Design review of a minibinder against a PqqD family protein

The starting design was a 63-residue minibinder that laid two helices against a PqqD family protein from a Deltaproteobacteria bacterium.

Target sequence: MSKLSFFEKIKDLYYIRRTMPEVITRRERIEGEEWFVVFDEPQQKLYKFKGNAGLIWQRLDGKSSVEMIVEDLCLHGLGDRETLIKDVSRFIARAGKKGLIKAAVKKFRKEDVPDYEDLVRRPTLP

Starting sequence: MKEEIEAIRMKLKLKFLYRRVYELYKKMKANGSDPRDVEIMAAFLEVIEEFIEEFKKKIEKRQ

Modelled complex:
Amino acid sequence: MSKLSFFEKIKDLYYIRRTMPEVITRRERIEGEEWFVVFDEPQQKLYKFKGNAGLIWQRLDGKSSVEMIVEDLCLHGLGDRETLIKDVSRFIARAGKKGLIKAAVKKFRKEDVPDYEDLVRRPTLP
Amino acid sequence: MKEEIEAIRMKLKLKFLYRRVYELYKKMKANGSDPRDVEIMAAFLEVIEEFIEEFKKKIEKRQ
Repeated sequence: MSKLSFFEKIKDLYYIRRTMPEVITRRERIEGEEWFVVFDEPQQKLYKFKGNAGLIWQRLDGKSSVEMIVEDLCLHGLGDRETLIKDVSRFIARAGKKGLIKAAVKKFRKEDVPDYEDLVRRPTLP
Repeated sequence: MKEEIEAIRMKLKLKFLYRRVYELYKKMKANGSDPRDVEIMAAFLEVIEEFIEEFKKKIEKRQ
């Protein structure tokens, strides 16, 4: 399946990161770069996301559809639409295969998002 | 009542998570893993501790 064809299948879906206690996410500044470090405890795997991958991870909060994430990245000047579609779609496919995210046909409600998940959504910290 | 039970349950899960991350952190130090990765695991321990304390306060506040 091409990335563009896959995008058409998922563009209206909402994805949310898995959270504690199974998956831990933390923002880290390493040598002047913003990173999201993600630990999947059941699988004992550590992931590191920077650049556009980190920005995508940050936006997988159940409140933006895939298309909204692409549009938001476009508005921030992070690439042309076609390139960002491919990047976002690839990230979601890989993160889904790794079991790091889950999807719904409508956005997640506030009560469905654990309070401790707020630590990763915005620059402001707890 | 349900909120208290969920907070207690989450605190217990977080304590289990802390032990699992701590054991991995120790193994990585002993094995000479990349110092950057070791520091990342230490940062995760700090985050888990903060959440354990947060849930402890929620439990105490309702008692």

The binder's first helix ran past target Met20, Pro21, Phe39 and Glu41. Its second crossed the target's strands, setting binder Phe44 among Ile24, Arg26, Val37, Val38, Phe39 and Leu46, and continued toward target Asp115 and Tyr116. All structures and outcomes here were predicted by a model, and none came from experiment.

1. The first mutant changed binder phenylalanine 51, which rested against target Met20, Tyr116 and Leu119, to glutamate. Predicted binding was much stronger, and this became the working design. Glu51 kept the Met20 contact and formed a salt bridge with target Arg122, while binder Leu17 and Val47 also reached Met20. Removing the bulky ring may have let the helices settle, so the new charge was not necessarily the cause.

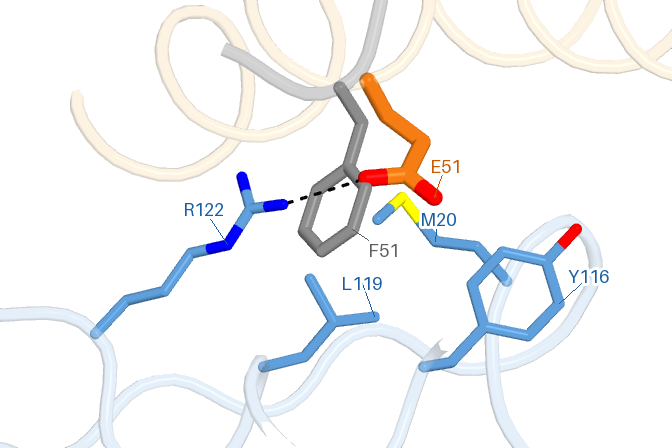
Binder phenylalanine 51 (gray) to glutamate (orange), with target Met20, Tyr116, Leu119 and Arg122 in blue. In every panel, a dashed line is a polar contact in that particular model; some don't hold up in repeat predictions, and the text doesn't count them.

2. Glutamate 51, touching target Met20 and Arg122, was shortened to aspartate. Predicted affinity fell sharply, and glutamate stayed. The mutant could not be placed reliably. Aspartate holds its charge close to the backbone and favors helices less, either of which may have mattered.

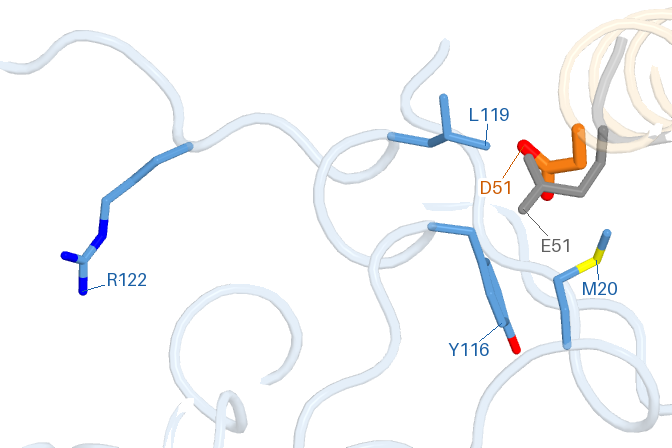
Glutamate 51 to aspartate, with target Met20, Tyr116, Leu119 and Arg122.

3. Valine 47 was changed to aspartate. The valine had touched target Met20 and Ile24, with a backbone hydrogen bond to Arg122. The substitution was predicted to be neutral and was not kept. Asp47 formed a salt bridge with target Arg26, and binder Ile40 met target Glu28, perhaps just offsetting the lost contacts.

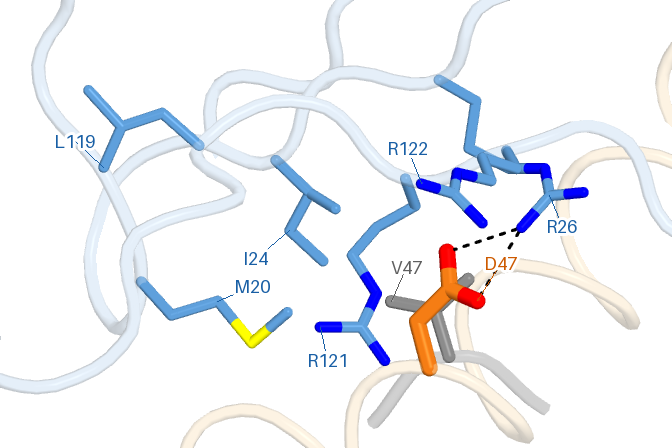
Valine 47 to aspartate, with target Met20, Ile24, Arg26 and Arg122.

4. Isoleucine 48, which sat against target Ile24, was changed to leucine. This was predicted to destabilize the complex greatly and was dropped. No dependable pose emerged. Since the two side chains are similar in size and hydrophobicity, the site probably depended on isoleucine's branching.

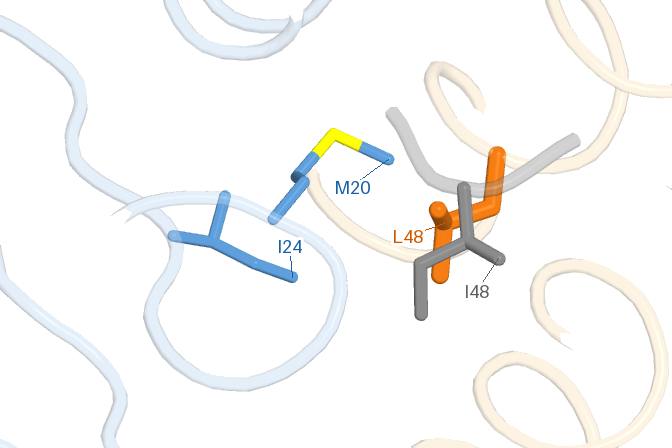
Isoleucine 48 to leucine, beside target Met20 and Ile24.

5. This mutant combined leucine 24 to phenylalanine, glutamate 50 to glutamine and phenylalanine 55 to glutamate. Leu24 had touched target Phe39, Glu50 had paired with target Arg122, and Phe55 had no consistent partner. Predicted binding was weaker, so none was kept. Phe24 added target Gln44, but Gln50 lost the salt bridge, and binder Leu14 and Val47 left target Met20. Those losses may have outweighed the gains, though no single substitution could be blamed.

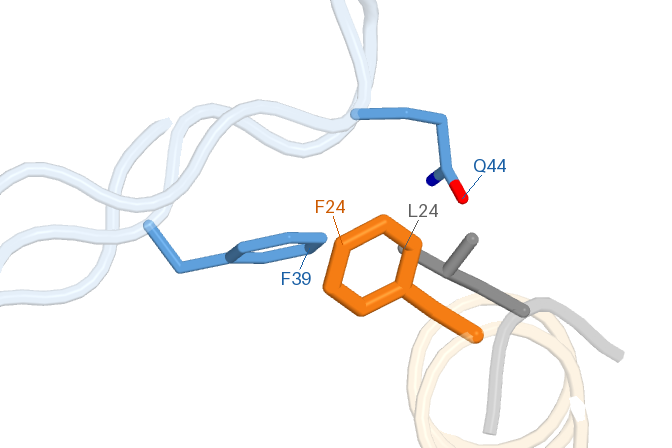
Leucine 24 to phenylalanine, with target Phe39 and Gln44.

6. Isoleucine 48, still against target Ile24, was changed to asparagine. The substitution was predicted to be highly deleterious, and isoleucine remained. The mutant's placement was uncertain, but a polar amide would plausibly suit this closely fitted hydrophobic spot poorly.

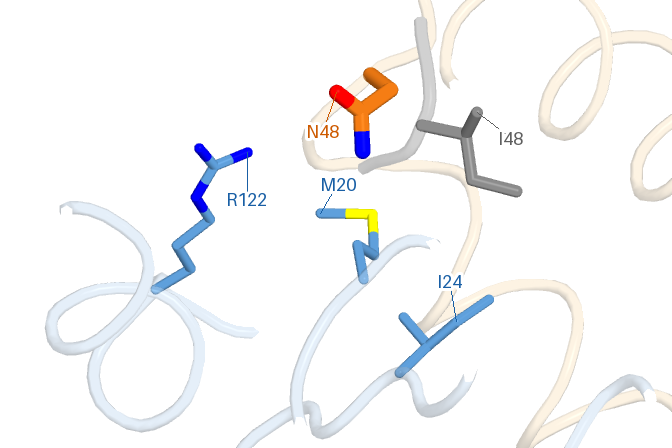
Isoleucine 48 to asparagine, overlaid on the earlier pose, with target Met20, Ile24 and Arg122.

7. Leucine 24, lying on target Phe39, was changed to lysine. Predicted affinity increased, and the mutant became the working design. Lys24 still lay on Phe39, and binder Glu51 gained target Leu119. Lysine can offer its hydrocarbon stem to a ring while its charge faces water, although the contacts did not clearly explain the gain.

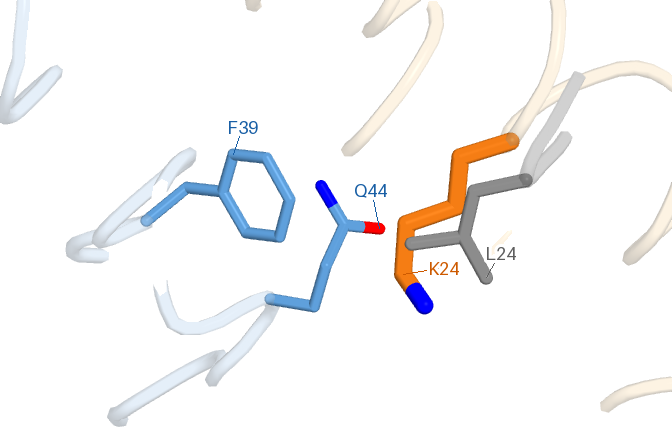
Leucine 24 to lysine, with target Phe39 and Gln44.

8. Leucine 14 to arginine, alanine 43 to leucine and glutamate 50 to glutamine came together. On the target, Leu14 had touched Met20 and Pro21, Ala43 had touched Arg26, and Glu50 had paired with Arg122. The set was predicted to impair binding severely and was discarded. Arg14 kept only Met20, Leu43 met target Glu28 and Leu125 instead of Arg26, and Gln50 had no lasting contact. Binder Met10 also left target Pro21, so the cost may have been spread across several sites.

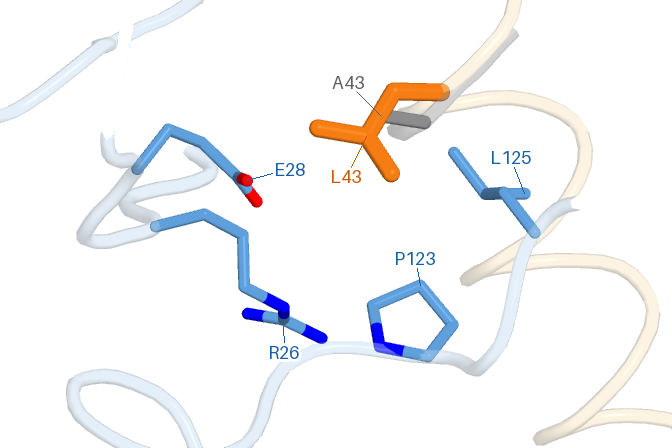
Alanine 43 to leucine, with target Arg26, Glu28, Pro123 and Leu125.

9. Leucine 17, nestled among target Met20, Pro21, Ile24 and Glu41, was changed to phenylalanine. This was predicted to stabilize the complex and was carried forward. The ring kept those partners and added target Glu22, while binder Phe44 gained target Thr25. The larger hydrophobic face probably filled the space beside the target loop more fully.

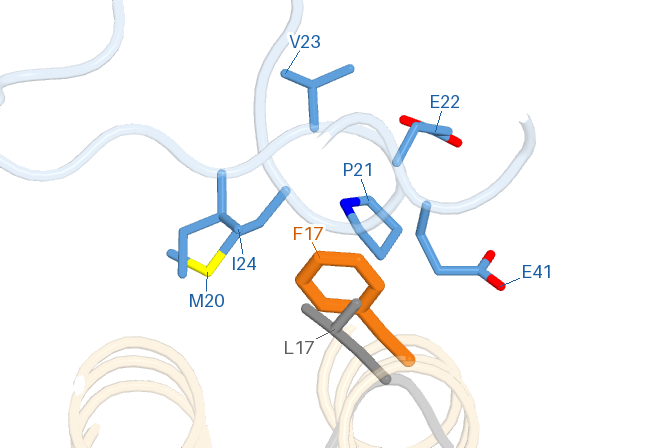
Leucine 17 to phenylalanine, with target Met20 through Ile24 and Glu41.

10. This mutant changed phenylalanine 17 to methionine, arginine 20 to tyrosine and phenylalanine 44 to glutamine. Phe17 had covered the loop around target Pro21, Arg20 had bonded to that proline's backbone and paired with target Glu41, and Phe44 had spanned the strands. Predicted binding was far weaker, and the working design stood. No reliable pose was found. Losing both rings and a salt bridge was a plausible cause, but their shares could not be separated.

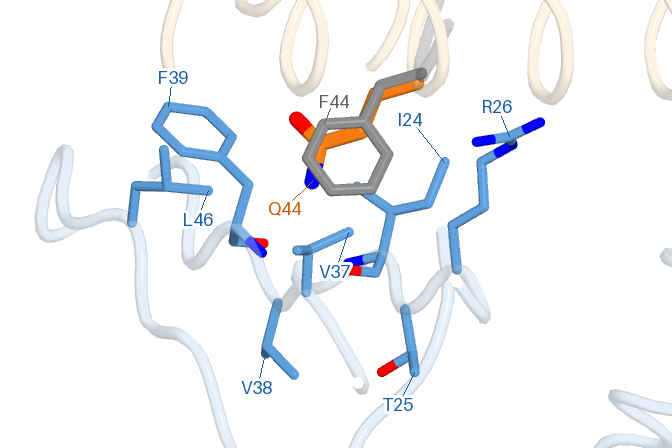
Phenylalanine 44 to glutamine, overlaid on the earlier pose, with target Ile24, Arg26, Val37, Phe39 and Leu46.

11. Arginine 36, which only grazed target Ile30, was changed to glutamine. Predicted affinity was essentially unchanged, and the mutant was not adopted. Gln36 settled against Ile30 and hydrogen-bonded to target Lys48, a bond that may have been worth little in competition with water.

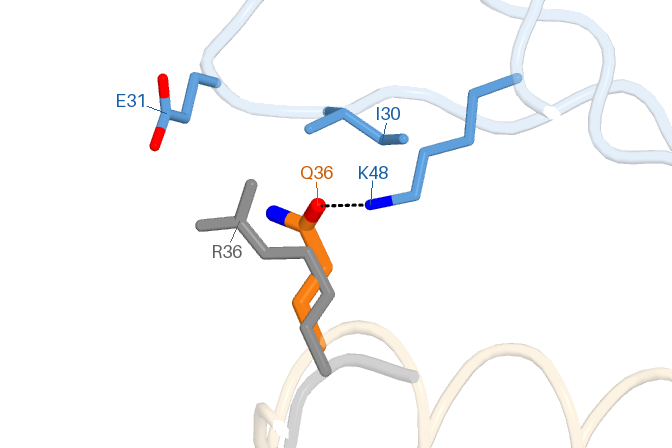
Arginine 36 to glutamine, with target Ile30, Glu31 and Lys48.

12. Aspartate 37, which touched target Leu46 and formed a salt bridge with Lys48, was changed to glycine. This was predicted to be strongly deleterious, so aspartate stayed. Gly37 held neither partner, and its flexibility may also have loosened the helix.

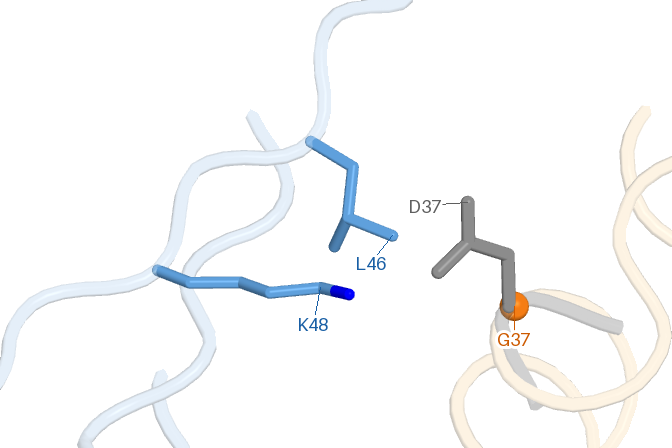
Aspartate 37 to glycine, with target Leu46 and Lys48.

13. Valine 21, in contact with target Phe39, was changed to leucine. Predicted affinity decreased steeply, and valine was retained. Leu21 reached target Glu41 as well as Phe39, but binder Phe44 lost target Leu46. The longer side chain may have crowded the interface and disturbed nearby packing.

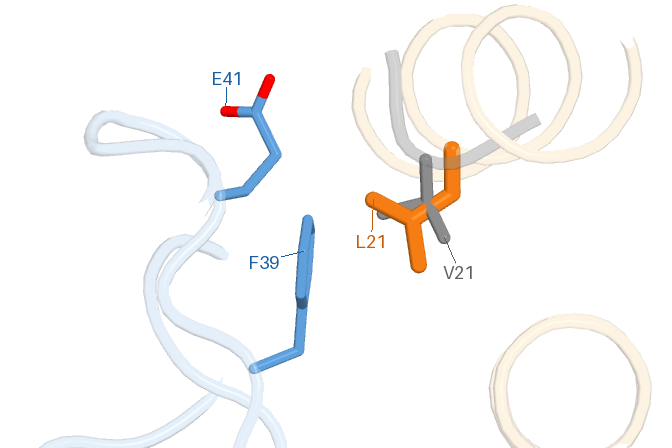
Valine 21 to leucine, with target Phe39 and Glu41.

14. Glutamate 51, by then resting only on target Met20, was changed to serine. The substitution was predicted to be neutral, and glutamate stayed. Ser51 scarcely reached Met20, while binder Glu50 gained a salt bridge with target Arg121. That bridge may have compensated, but the result also suggested that the earlier gain here owed much to removing phenylalanine.

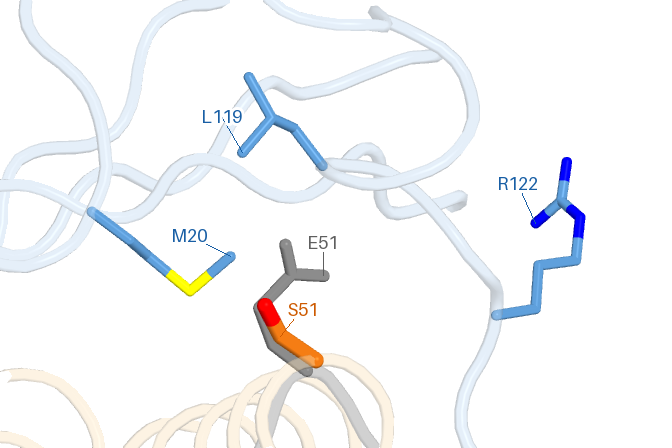
Glutamate 51 to serine, with target Met20, Leu119 and Arg122.

15. Phenylalanine 17, which touched target Met20, Pro21, Glu22, Ile24 and Glu41, was changed to serine. Predicted binding weakened greatly, and the ring was kept. Ser17 hydrogen-bonded to the Pro21 backbone and still touched Glu41, but gave up Met20, Glu22 and Ile24. The new bond apparently could not replace broad packing.

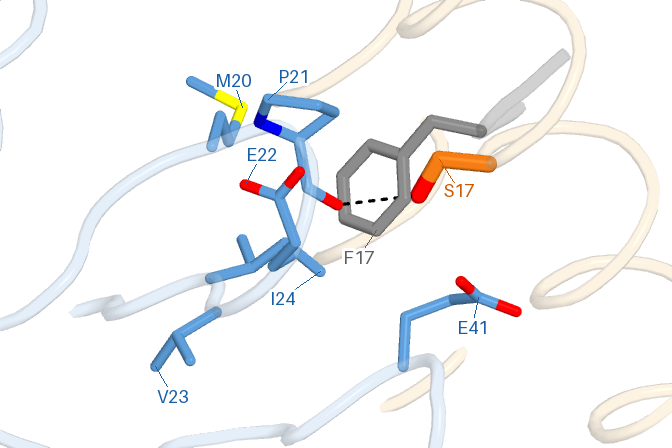
Phenylalanine 17 to serine, with target Met20 through Ile24 and Glu41.

16. Arginine 36 to glutamine, alanine 43 to glycine and valine 47 to aspartate were combined. The old residues had, respectively, brushed target Ile30 and rested on target Arg26 and Ile24. The set was predicted to improve binding and entered the working design. Gln36 lay on Ile30 and hydrogen-bonded to target Lys48, while Arg26 gained a hydrogen bond with the Gly43 backbone and a salt bridge with Asp47. Gln36 and Asp47 had each appeared neutral alone, Asp47 in an earlier design. Glycine may have made room for Arg26, but it was never tested separately.

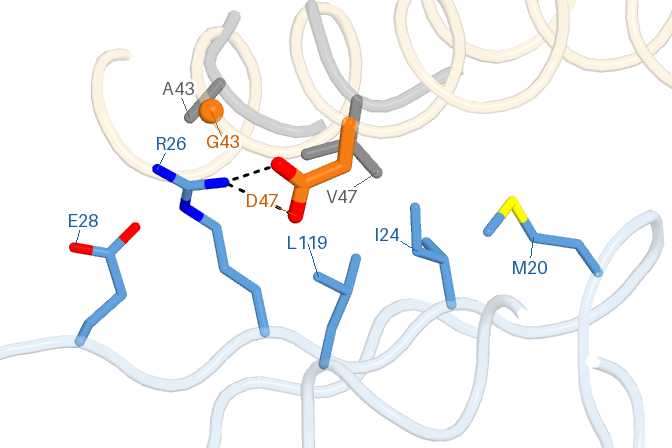
Valine 47 to aspartate and alanine 43 to glycine, with target Met20, Ile24, Arg26 and Glu28.

17. Phenylalanine 17, still against target Met20, Pro21, Glu22, Ile24 and Glu41, was changed to tyrosine. This was predicted to destabilize the complex severely and was rejected. Tyr17 retained only Pro21 and Glu22, and binder Arg20, Gln36 and Lys58 each lost a polar interaction. The added hydroxyl probably did not fit and shifted the binder.

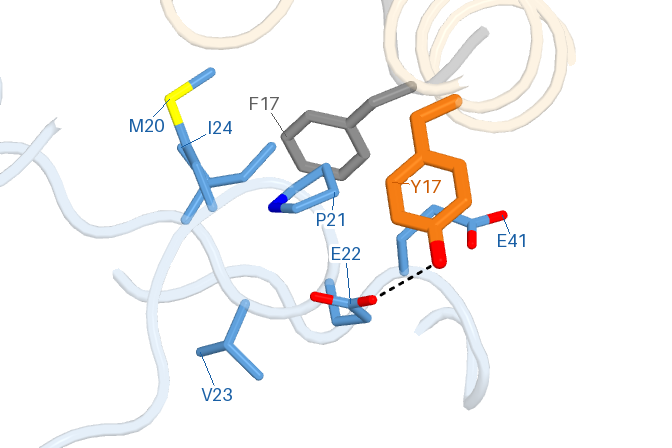
Phenylalanine 17 to tyrosine, with target Met20 through Ile24 and Glu41.

18. Aspartate 37, the partner of target Leu46 and Lys48, was changed to asparagine. Predicted binding was about the same, and aspartate remained. Asn37 kept Leu46 and replaced the salt bridge with a hydrogen bond to Lys48. Taken with the glycine mutant, this suggested that reaching both partners mattered more than charge.

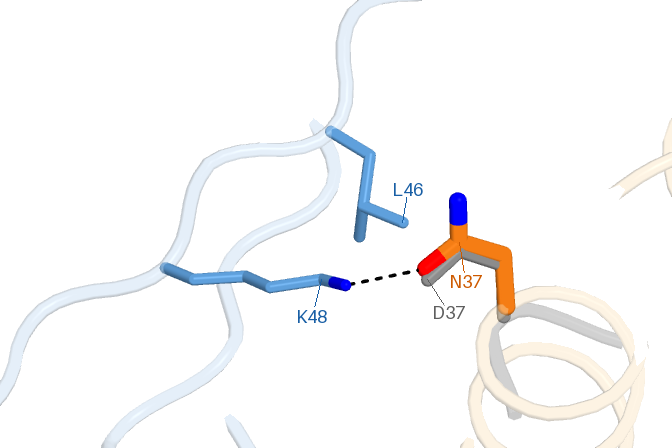
Aspartate 37 to asparagine, with target Leu46 and Lys48.

19. Lysine 13, which leaned on target Pro21, was changed to glutamate. The charge reversal was predicted to be neutral and was not kept. Glu13 only skimmed Pro21, while binder Met10 and Phe55 gained target Tyr116. Lys13 had no salt bridge with the target to lose, which may explain the tolerance.

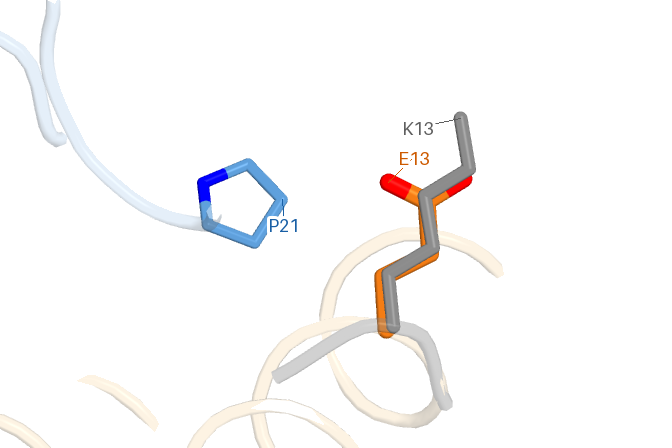
Lysine 13 to glutamate, beside target Pro21.

The best design overall was mutant 16, with far stronger predicted binding than the start and a confidently modelled interface. Its new residues were Phe17, Lys24, Gln36, Gly43, Asp47 and Glu51.

Final sequence: MKEEIEAIRMKLKLKFFYRRVYEKYKKMKANGSDPQDVEIMAGFLEDIEEEIEEFKKKIEKRQ

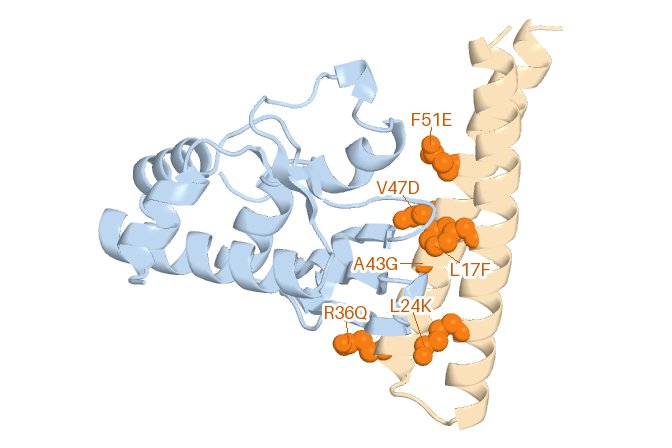
The final complex, with the target pale blue, the binder pale orange and side chains that differ from the start as orange spheres.

The predictions favored a closely fitted hydrophobic center: binder Phe17 against the target loop from Met20 to Glu22, Val21 on target Phe39, and Ile48 on target Ile24. Binder Phe44 covered the strands broadly, although it was never changed alone. Around that center they favored polar binder residues: lysine at 24 over target Phe39, aspartate or asparagine at 37 facing target Lys48, and glutamate or serine at 51 near target Met20. Binder Gly43 and Asp47, both engaging target Arg26, were favored as a set with Gln36. Binder Arg20 and Lys58 supplied salt bridges to target Glu41 and Asp115, though their separate worth was untested.

The substitutions to avoid, by these predictions, were serine or tyrosine at binder position 17, leucine at 21, glycine at 37, leucine or asparagine at 48, and aspartate or a return to phenylalanine at 51. Positions 13 and 36 tolerated a change of charge, whereas in the hydrophobic center even an extra hydroxyl or a moved methyl group was predicted to impair binding greatly.